User: What surface does this nanobody cover on its target, the PqqD family protein of the HPr-rel-A system from Sphingobium subterraneum?

Target: MTHYRPAGKDALVVRSLDGFTLLYHRPSGQTHLVASPVPEIIQVLQKVDADISTLYEVLAHDFDLGDRAEAIAELTHHVDALVALGLIRPA

Starting nanobody: QVQLQESGGGLVQAGGSLRLSCAASGSNTSFVLMTWYRQAPGKQREWVATMTSSGNTNYASSVEGRFTLSRDNAKNTVYLQMNSLKPEDTAVYYCNLYRRNEDYWGQGTQVTVSS

This is the structural model for those sequences.
């Protein structure tokens, strides 16, 4: 299974902002405004390398994600977008 | 609060085995993730392996196939069985317990693999 990690140590600055989260990516200088589950994915990956199933288990502890297969597909789409933006990378 | 105590480190020849333990104690020993990290002198801390509360396991590519996580819920302990050890596995190994915006670290246990 592919594991993911943040792109670079200390590359992301994360700030909460009234129901949203700002992600400032230092290498690119870009700022992204994101909503759940993206901040939660980032929080996990700041601490551990994780594959999609691990991300699902962490999020399922705090949220009702509904059907597992659908949730996995949705998480995969979010992770793919974060990879494309250079905010996380395959390990 | 929870406290983590690593044990089982030591000196071993290349090709040998060790089993590390991470014992959790305190008022709440539940976890979402239990993770082993290692740090060799002069290097950044490296992720090694993670166990989820459901028992799913994930391993860094450098250790996959050689290291195995297991747990004993009655003892609140997670084990890292390390087989086919190499000199490059030499490091201080730390366990980390993560749950809902909290994490806790053990003090570490030294593993030294001689050639």
């Amino acid at each position: 299974m592919t594991h993911y990690r943040p792109a670079g140590k200390d590359a992301l600055v994360v700030r909460s902002l009234d129901g949203f989260t700002l992600l400032y990516h230092r290498p690119s200088g870009q700022t992204h405004l994101v909503a759940s589950p993206v901040p939660e994915i980032i929080q996990v990956l700041q601490k551990v390398d994780a594959d999609i199933s691990t991300l699902y288990e962490v999020l399922a502890h705090d949220f009702d994600l509904g059907d597992r297969a659908e949730a996995i597909a949705e998480l995969t789409h979010h992770v793919d977008a974060l990879v494309a933006l250079g905010l996380i990378r395959p390990a | 609060q929870v406290q983590l105590q690593e044990s089982g480190g030591g000196l071993v020849q290349a090709g040998g085995s060790l089993r590390l333990s991470c014992a959790a104690s305190g008022s709440n020993t539940s976890f979402v993730l239990m993770t082993w990290y290692r740090q060799a002198p002069g290097k950044q801390r490296e992720w090694v392996a993670t166990m989820t509360s459901s028992g799913n396991t994930n391993y860094a590519s450098s250790v996959e196939g050689r290291f195995t996580l297991s747990r004993d819920n009655a003892k609140n302990t997670v084990y890292l069985q390390m087989n086919s050890l190499k000199p490059e596995d030499t490091a201080v190994y730390y366990c980390n317990l993560y749950r809902r915006n909290e994490d806790y670290w053990g003090q570490g246990t030294q593993v030294t693999v001689s050639s």

Expert: It covers a mostly helical surface: target Q43 and K47 on one stretch, T54, E57, V58, H61 and D62 on another, and the loop residues H3, V48 and D49. Numbering runs sequentially along each chain, with no antibody scheme. All structures and binding outcomes here are computational estimates, and none has been measured.

User: What does N101P do in the binder's CDR3?

Expert: N101 hydrogen-bonds to target Q43. With proline, predicted binding is essentially unchanged, so the starting design remains the running best. Proline only grazes target Q43 and K47, and binder S53 loses its hydrogen bond to target H61. Neither lost bond seems to contribute much here.

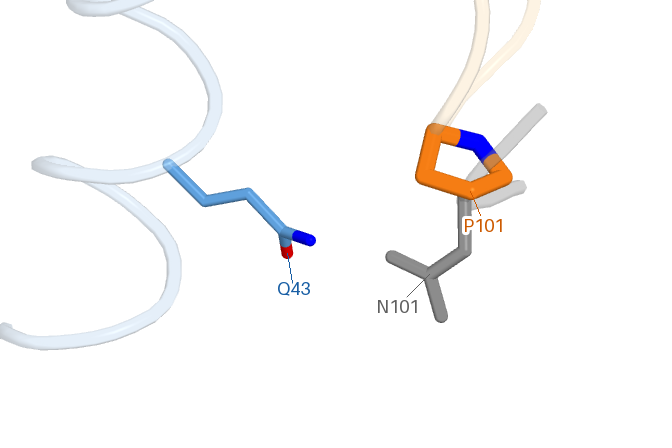
N101P near target Q43, with the old side chain gray, the new one orange and target residues blue. Here and below, any dashes link polar atoms that lie close in one sampled model; the discussion ignores those that don't recur across predictions.

User: What about T52H in CDR2?

Expert: T52 lies against target E57 and hydrogen-bonds to it. Predicted affinity falls sharply with histidine. The model cannot place this variant reliably, but a ring may be too bulky for the space threonine occupies.

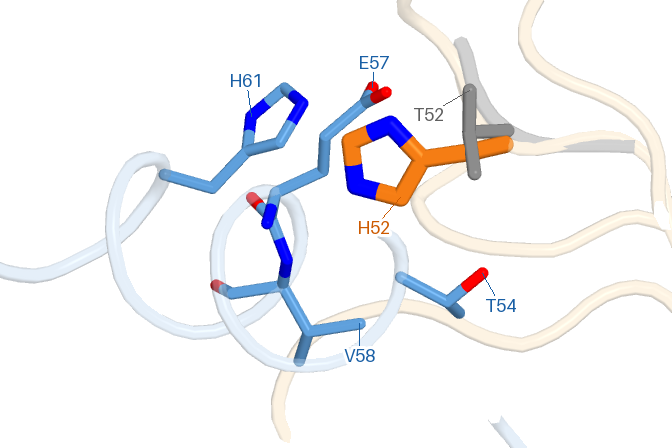
T52H overlaid on the earlier pose, with target T54, E57, V58 and H61.

User: And removing that side chain with T52G?

Expert: This takes away the threonine's contact with target E57, and the variant is far less likely to bind, by the model. No dependable pose emerges. Crowding cannot explain this result, so threonine probably contributes something of its own.

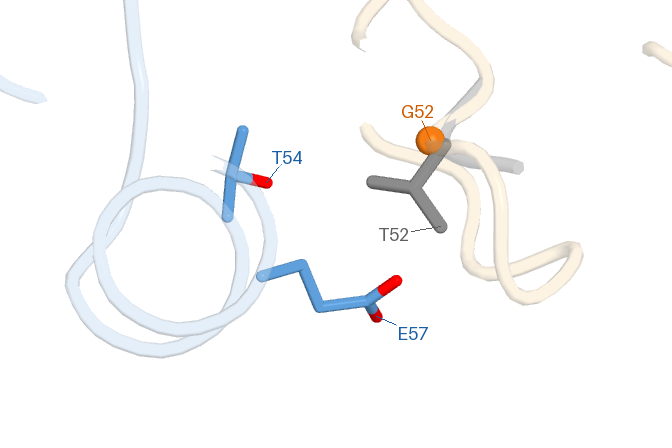
T52G overlaid on the earlier pose, with target T54 and E57.

User: How does N101R fare?

Expert: Arginine replaces the asparagine bonded to target Q43. Predicted affinity rises, and this variant becomes the running best. R101 forms a salt bridge with target D62, while binder S54 gains a backbone hydrogen bond to target E57 and binder S53 loses its bond to target H61. A long, positive side chain plausibly reaches acidic groups that asparagine and proline cannot.

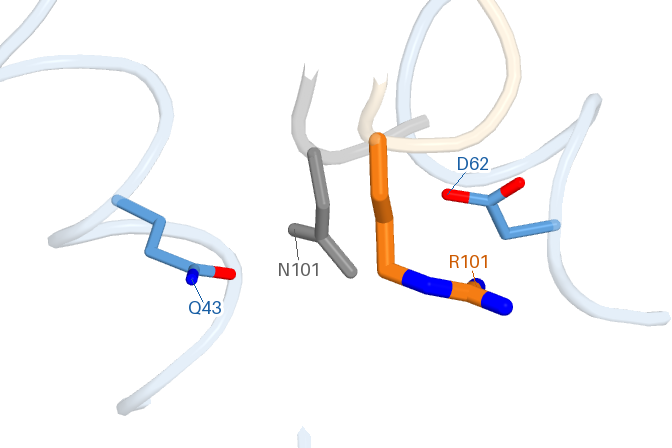
N101R with target Q43 and D62.

User: What happens on adding V32A in CDR1?

Expert: V32 rests against target V58 and H61. Predicted binding is improved, making N101R+V32A the running best. Alanine keeps both contacts. New hydrogen bonds join the binder's F31 backbone to target H61, binder Y37 to target K47, and binder N58 to the backbone of target D49, although binder S54 loses its backbone bond. The smaller side chain may let the surfaces settle together better.

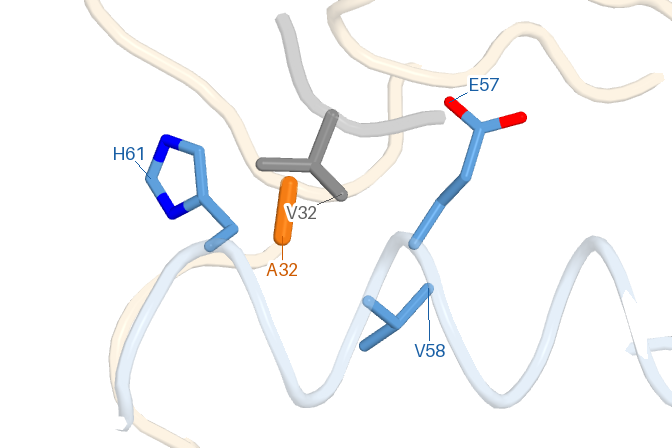
V32A with target E57, V58 and H61.

User: What about D103W in CDR3?

Expert: D103 forms a salt bridge with target K47. Tryptophan is predicted to be strongly deleterious. The pose is uncertain, but exchanging the lysine's charge partner for a large neutral ring is a likely cause.

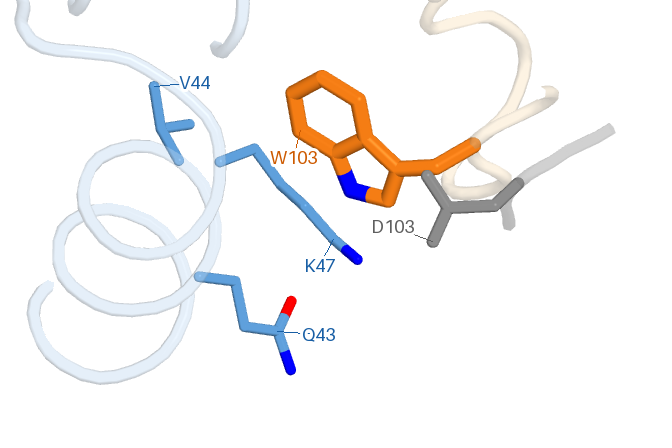
D103W with target Q43, V44 and K47.

User: What if R101N restores the original residue?

Expert: In the running best, R101 now lies against target E40 and Q43, forming a salt bridge with the former and side-chain and backbone hydrogen bonds with the latter. Reverting it greatly reduces predicted binding and leaves no reliable pose. Asparagine presumably lacks the reach and charge for this acidic patch.

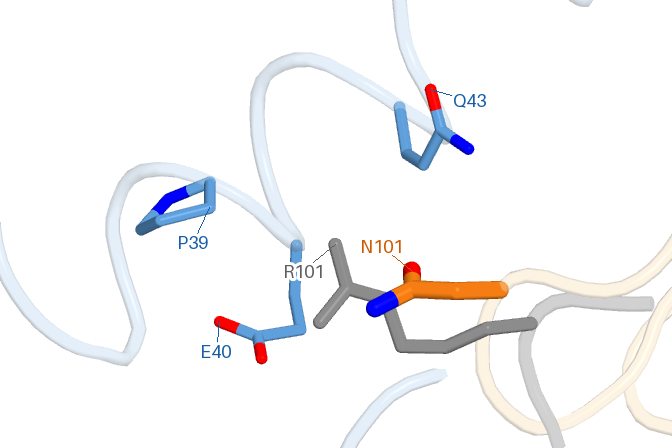
R101N with target P39, E40 and Q43.

User: How does N96R do, at the base of CDR3?

Expert: N96 hydrogen-bonds to target K47. With arginine, predicted affinity falls steeply. The model finds no convincing arrangement, possibly because a bulky positive group crowds and repels the lysine.

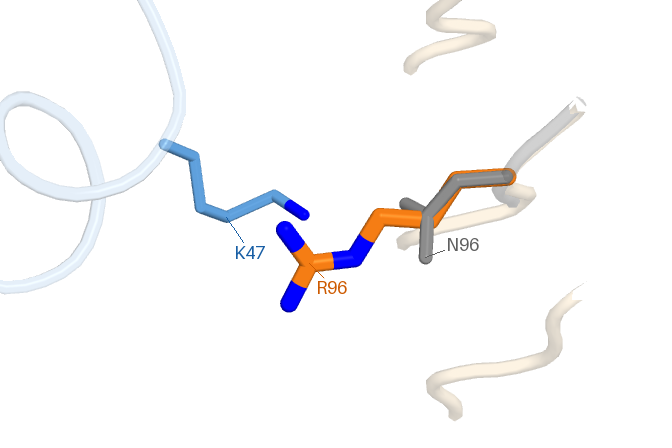
N96R overlaid on the earlier pose, with target K47.

User: And R101L?

Expert: Leucine replaces the arginine bonded to target E40 and Q43, and predicted binding is much reduced. It still touches both, but without the salt bridge or hydrogen bonds. Binder Y37 also loses a bond to target K47, and binder W47 and T52 lose packing against target D49 and E57, respectively. Nonpolar contact alone appears insufficient at this position.

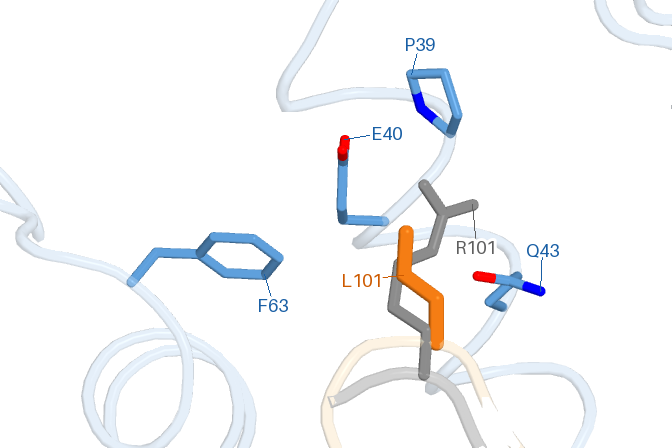
R101L with target P39, E40, Q43 and F63.

User: What does N58T do in CDR2?

Expert: N58 sits against target H3, hydrogen-bonding to it and to the backbone of target D49. The model makes this variant much less likely to bind. Threonine scarcely reaches either partner, and binder Y37 and N96 lose bonds to target K47, though binder R100 gains one to the backbone of target D62. Threonine is probably too short to substitute for the amide.

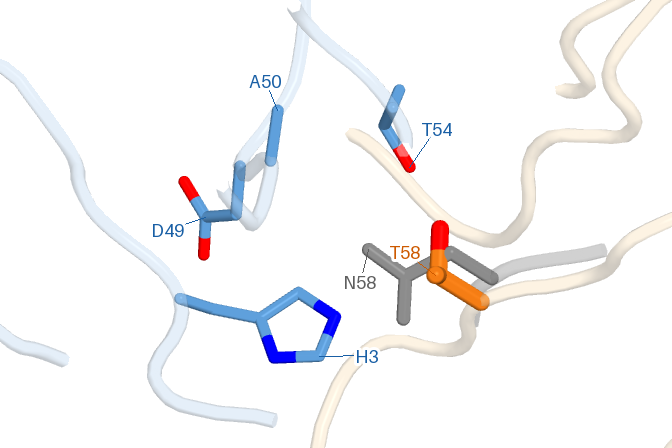
N58T with target H3, D49, A50 and T54.

User: What about S54K in the same loop?

Expert: S54 hydrogen-bonds to target E57. Lysine is predicted to be beneficial, so N101R+V32A+S54K becomes the running best. K54 lies against target E57 without that hydrogen bond, and binder R100 gains a bond to the backbone of target D62. Positive charge near the glutamate may help, although no salt bridge is modelled.

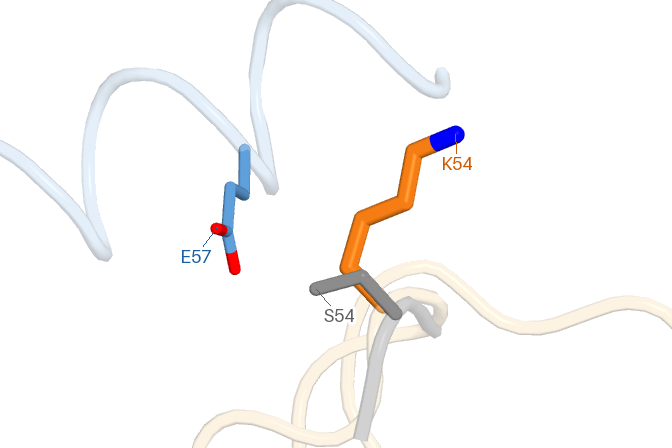
S54K with target E57.

User: How does F31E fare in CDR1?

Expert: F31 hydrogen-bonds to target H61 through its backbone. Predicted affinity falls a long way with glutamate, and the binder's placement becomes uncertain. Glutamate could make the same backbone bond, so the contacts do not explain the loss.

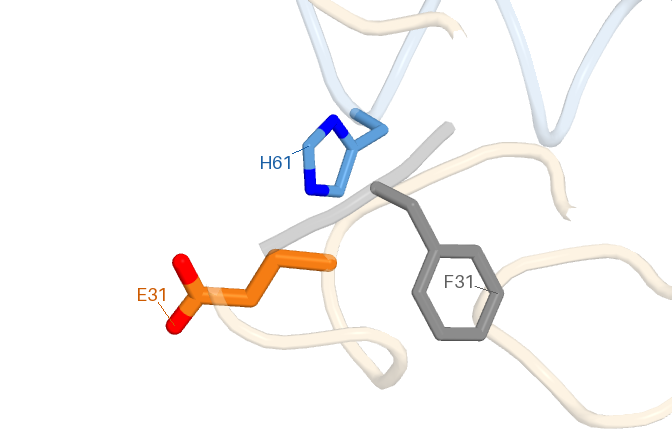
F31E overlaid on the earlier pose, with target H61.

User: And T52V?

Expert: Valine keeps threonine's shape but lacks the hydroxyl that bonds to target E57. Predicted binding is greatly reduced. V52 only brushes target T54 and V58, and the interface shifts. Binder L33 and W47 gain contacts around target K47, while binder A32, Y37 and Q44 lose contacts with target V58, K47 and K9, respectively. Together with histidine and glycine, this suggests that the position needs a small side chain with a well-placed hydroxyl.

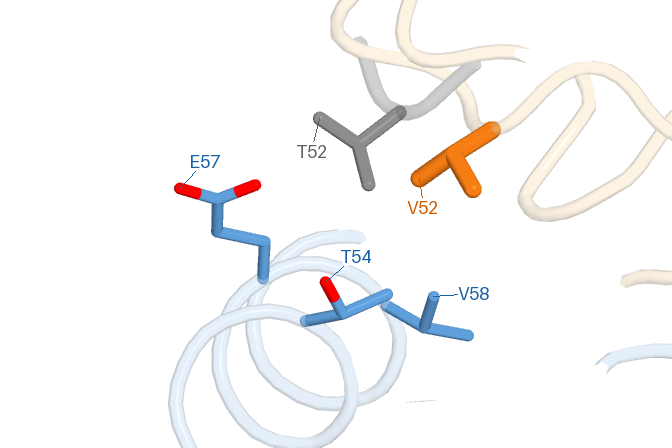
T52V with target T54, E57 and V58.

User: What does F31Y do?

Expert: It adds a hydroxyl to the ring of F31, whose backbone bonds to target H61. The replacement is predicted to be highly deleterious, with no trustworthy pose. Again the contacts offer no explanation. Both tyrosine and glutamate add polarity, so phenylalanine may support the loop's shape through nonpolar packing.

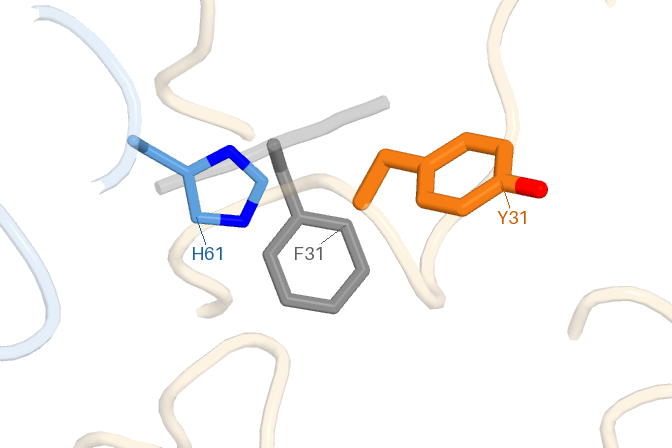
F31Y with target H61.

User: How does R101N behave with S54K present?

Expert: R101 still engages target E40 and Q43 in the running best. Once more, predicted affinity falls sharply. Asparagine makes only glancing contact with target Q43, and binder Q44 loses its packing against target K9. The added lysine apparently cannot compensate, which suggests that the location of the positive charge matters.

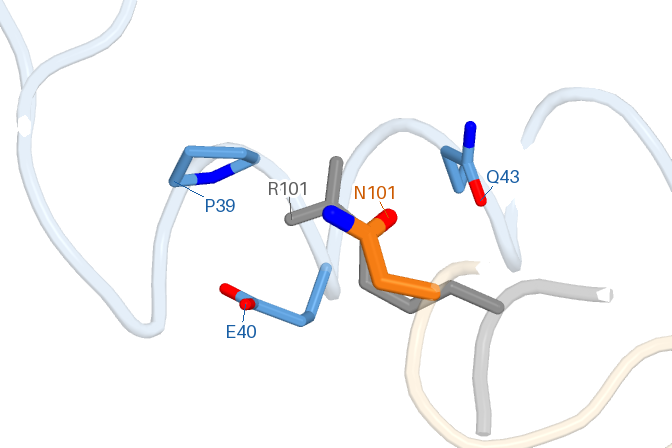
R101N with target P39, E40 and Q43.

User: What about L33I in CDR1?

Expert: L33 rests on target V58. Its isomer leaves the nanobody far less likely to bind, by the model. Isoleucine touches target V44 and K47 as well as V58, but binder Y37 loses its hydrogen bonds to target K47, and binder Q44 its packing against target K9. Branching nearer the backbone may disturb the polar contacts around K47, outweighing the added packing.

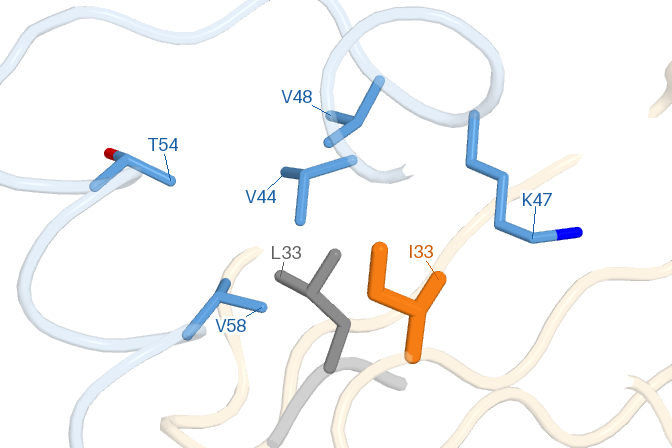
L33I with target V44, K47, V48, T54 and V58.

User: And Y98V in CDR3?

Expert: Y98 lies across target Q43, K47 and V58 and hydrogen-bonds to that glutamine. Predicted binding is severely reduced. No reliable complex emerges, but valine is probably too small to span the two helical stretches, and its side chain cannot hydrogen-bond.

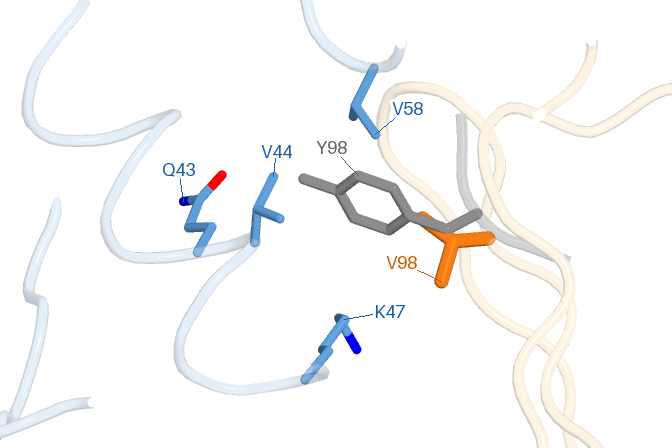
Y98V with target Q43, V44, K47 and V58.

User: What happens with R101F?

Expert: An aromatic ring replaces the arginine paired with target E40 and Q43. Predicted affinity falls heavily, and the pose is unresolved. As with leucine, bulk seems unable to replace charge and hydrogen bonding.

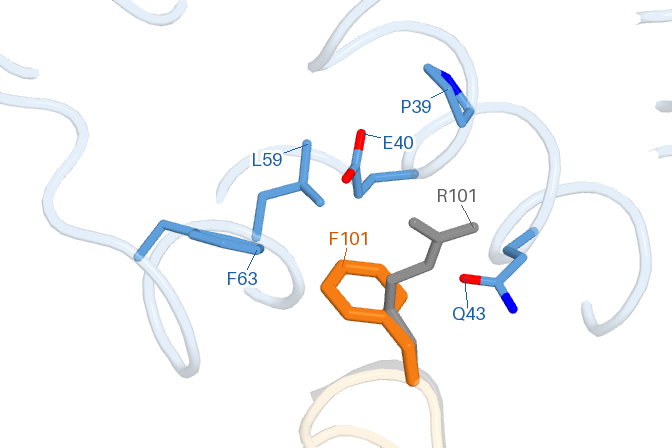
R101F with target P39, E40, Q43, L59 and F63.

User: Which design is best overall?

Expert: It is V32A+S54K+N101R, whose predicted binding is greatly improved over the start and whose interface is modelled with confidence.

Final nanobody: QVQLQESGGGLVQAGGSLRLSCAASGSNTSFALMTWYRQAPGKQREWVATMTSKGNTNYASSVEGRFTLSRDNAKNTVYLQMNSLKPEDTAVYYCNLYRRREDYWGQGTQVTVSS

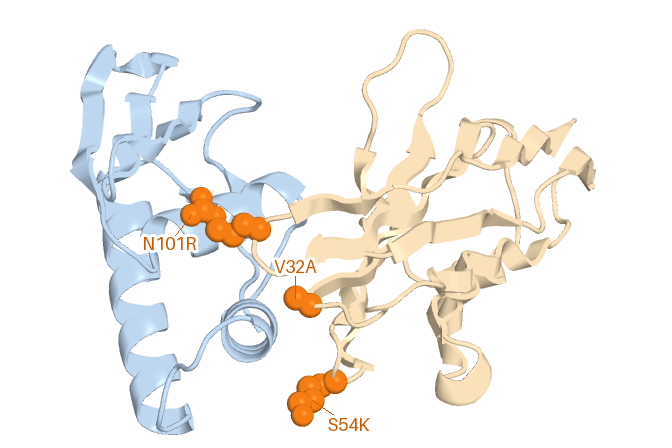
The whole final complex, with the target pale blue, the binder pale orange and side chains that differ from the start as orange spheres.

User: What does this target want from a binder?

Expert: The predictions favor positive side chains beside its acidic residues: binder R101 near target E40 and Q43, and binder K54 near target E57, which also takes hydrogen bonds from binder T52 and N56. Target K47 calls for acidic or neutral polar partners, supplied by binder D103, N96 and Y37.

Around target V58, the favored binder residues are a small alanine at 32, leucine at 33 and a broad tyrosine at 98. The predictions also favor keeping binder N58, whose amide reaches the target's D49 backbone, and binder F31, whose side-chain role is unclear.

They argue against uncharged replacements for binder R101, bulky or positive groups beside target K47, and loss of the hydroxyl at binder position 52. Even the conservative-looking T52V, L33I and F31Y bring large predicted losses, so a similar shape is no assurance of a similar fit on this surface.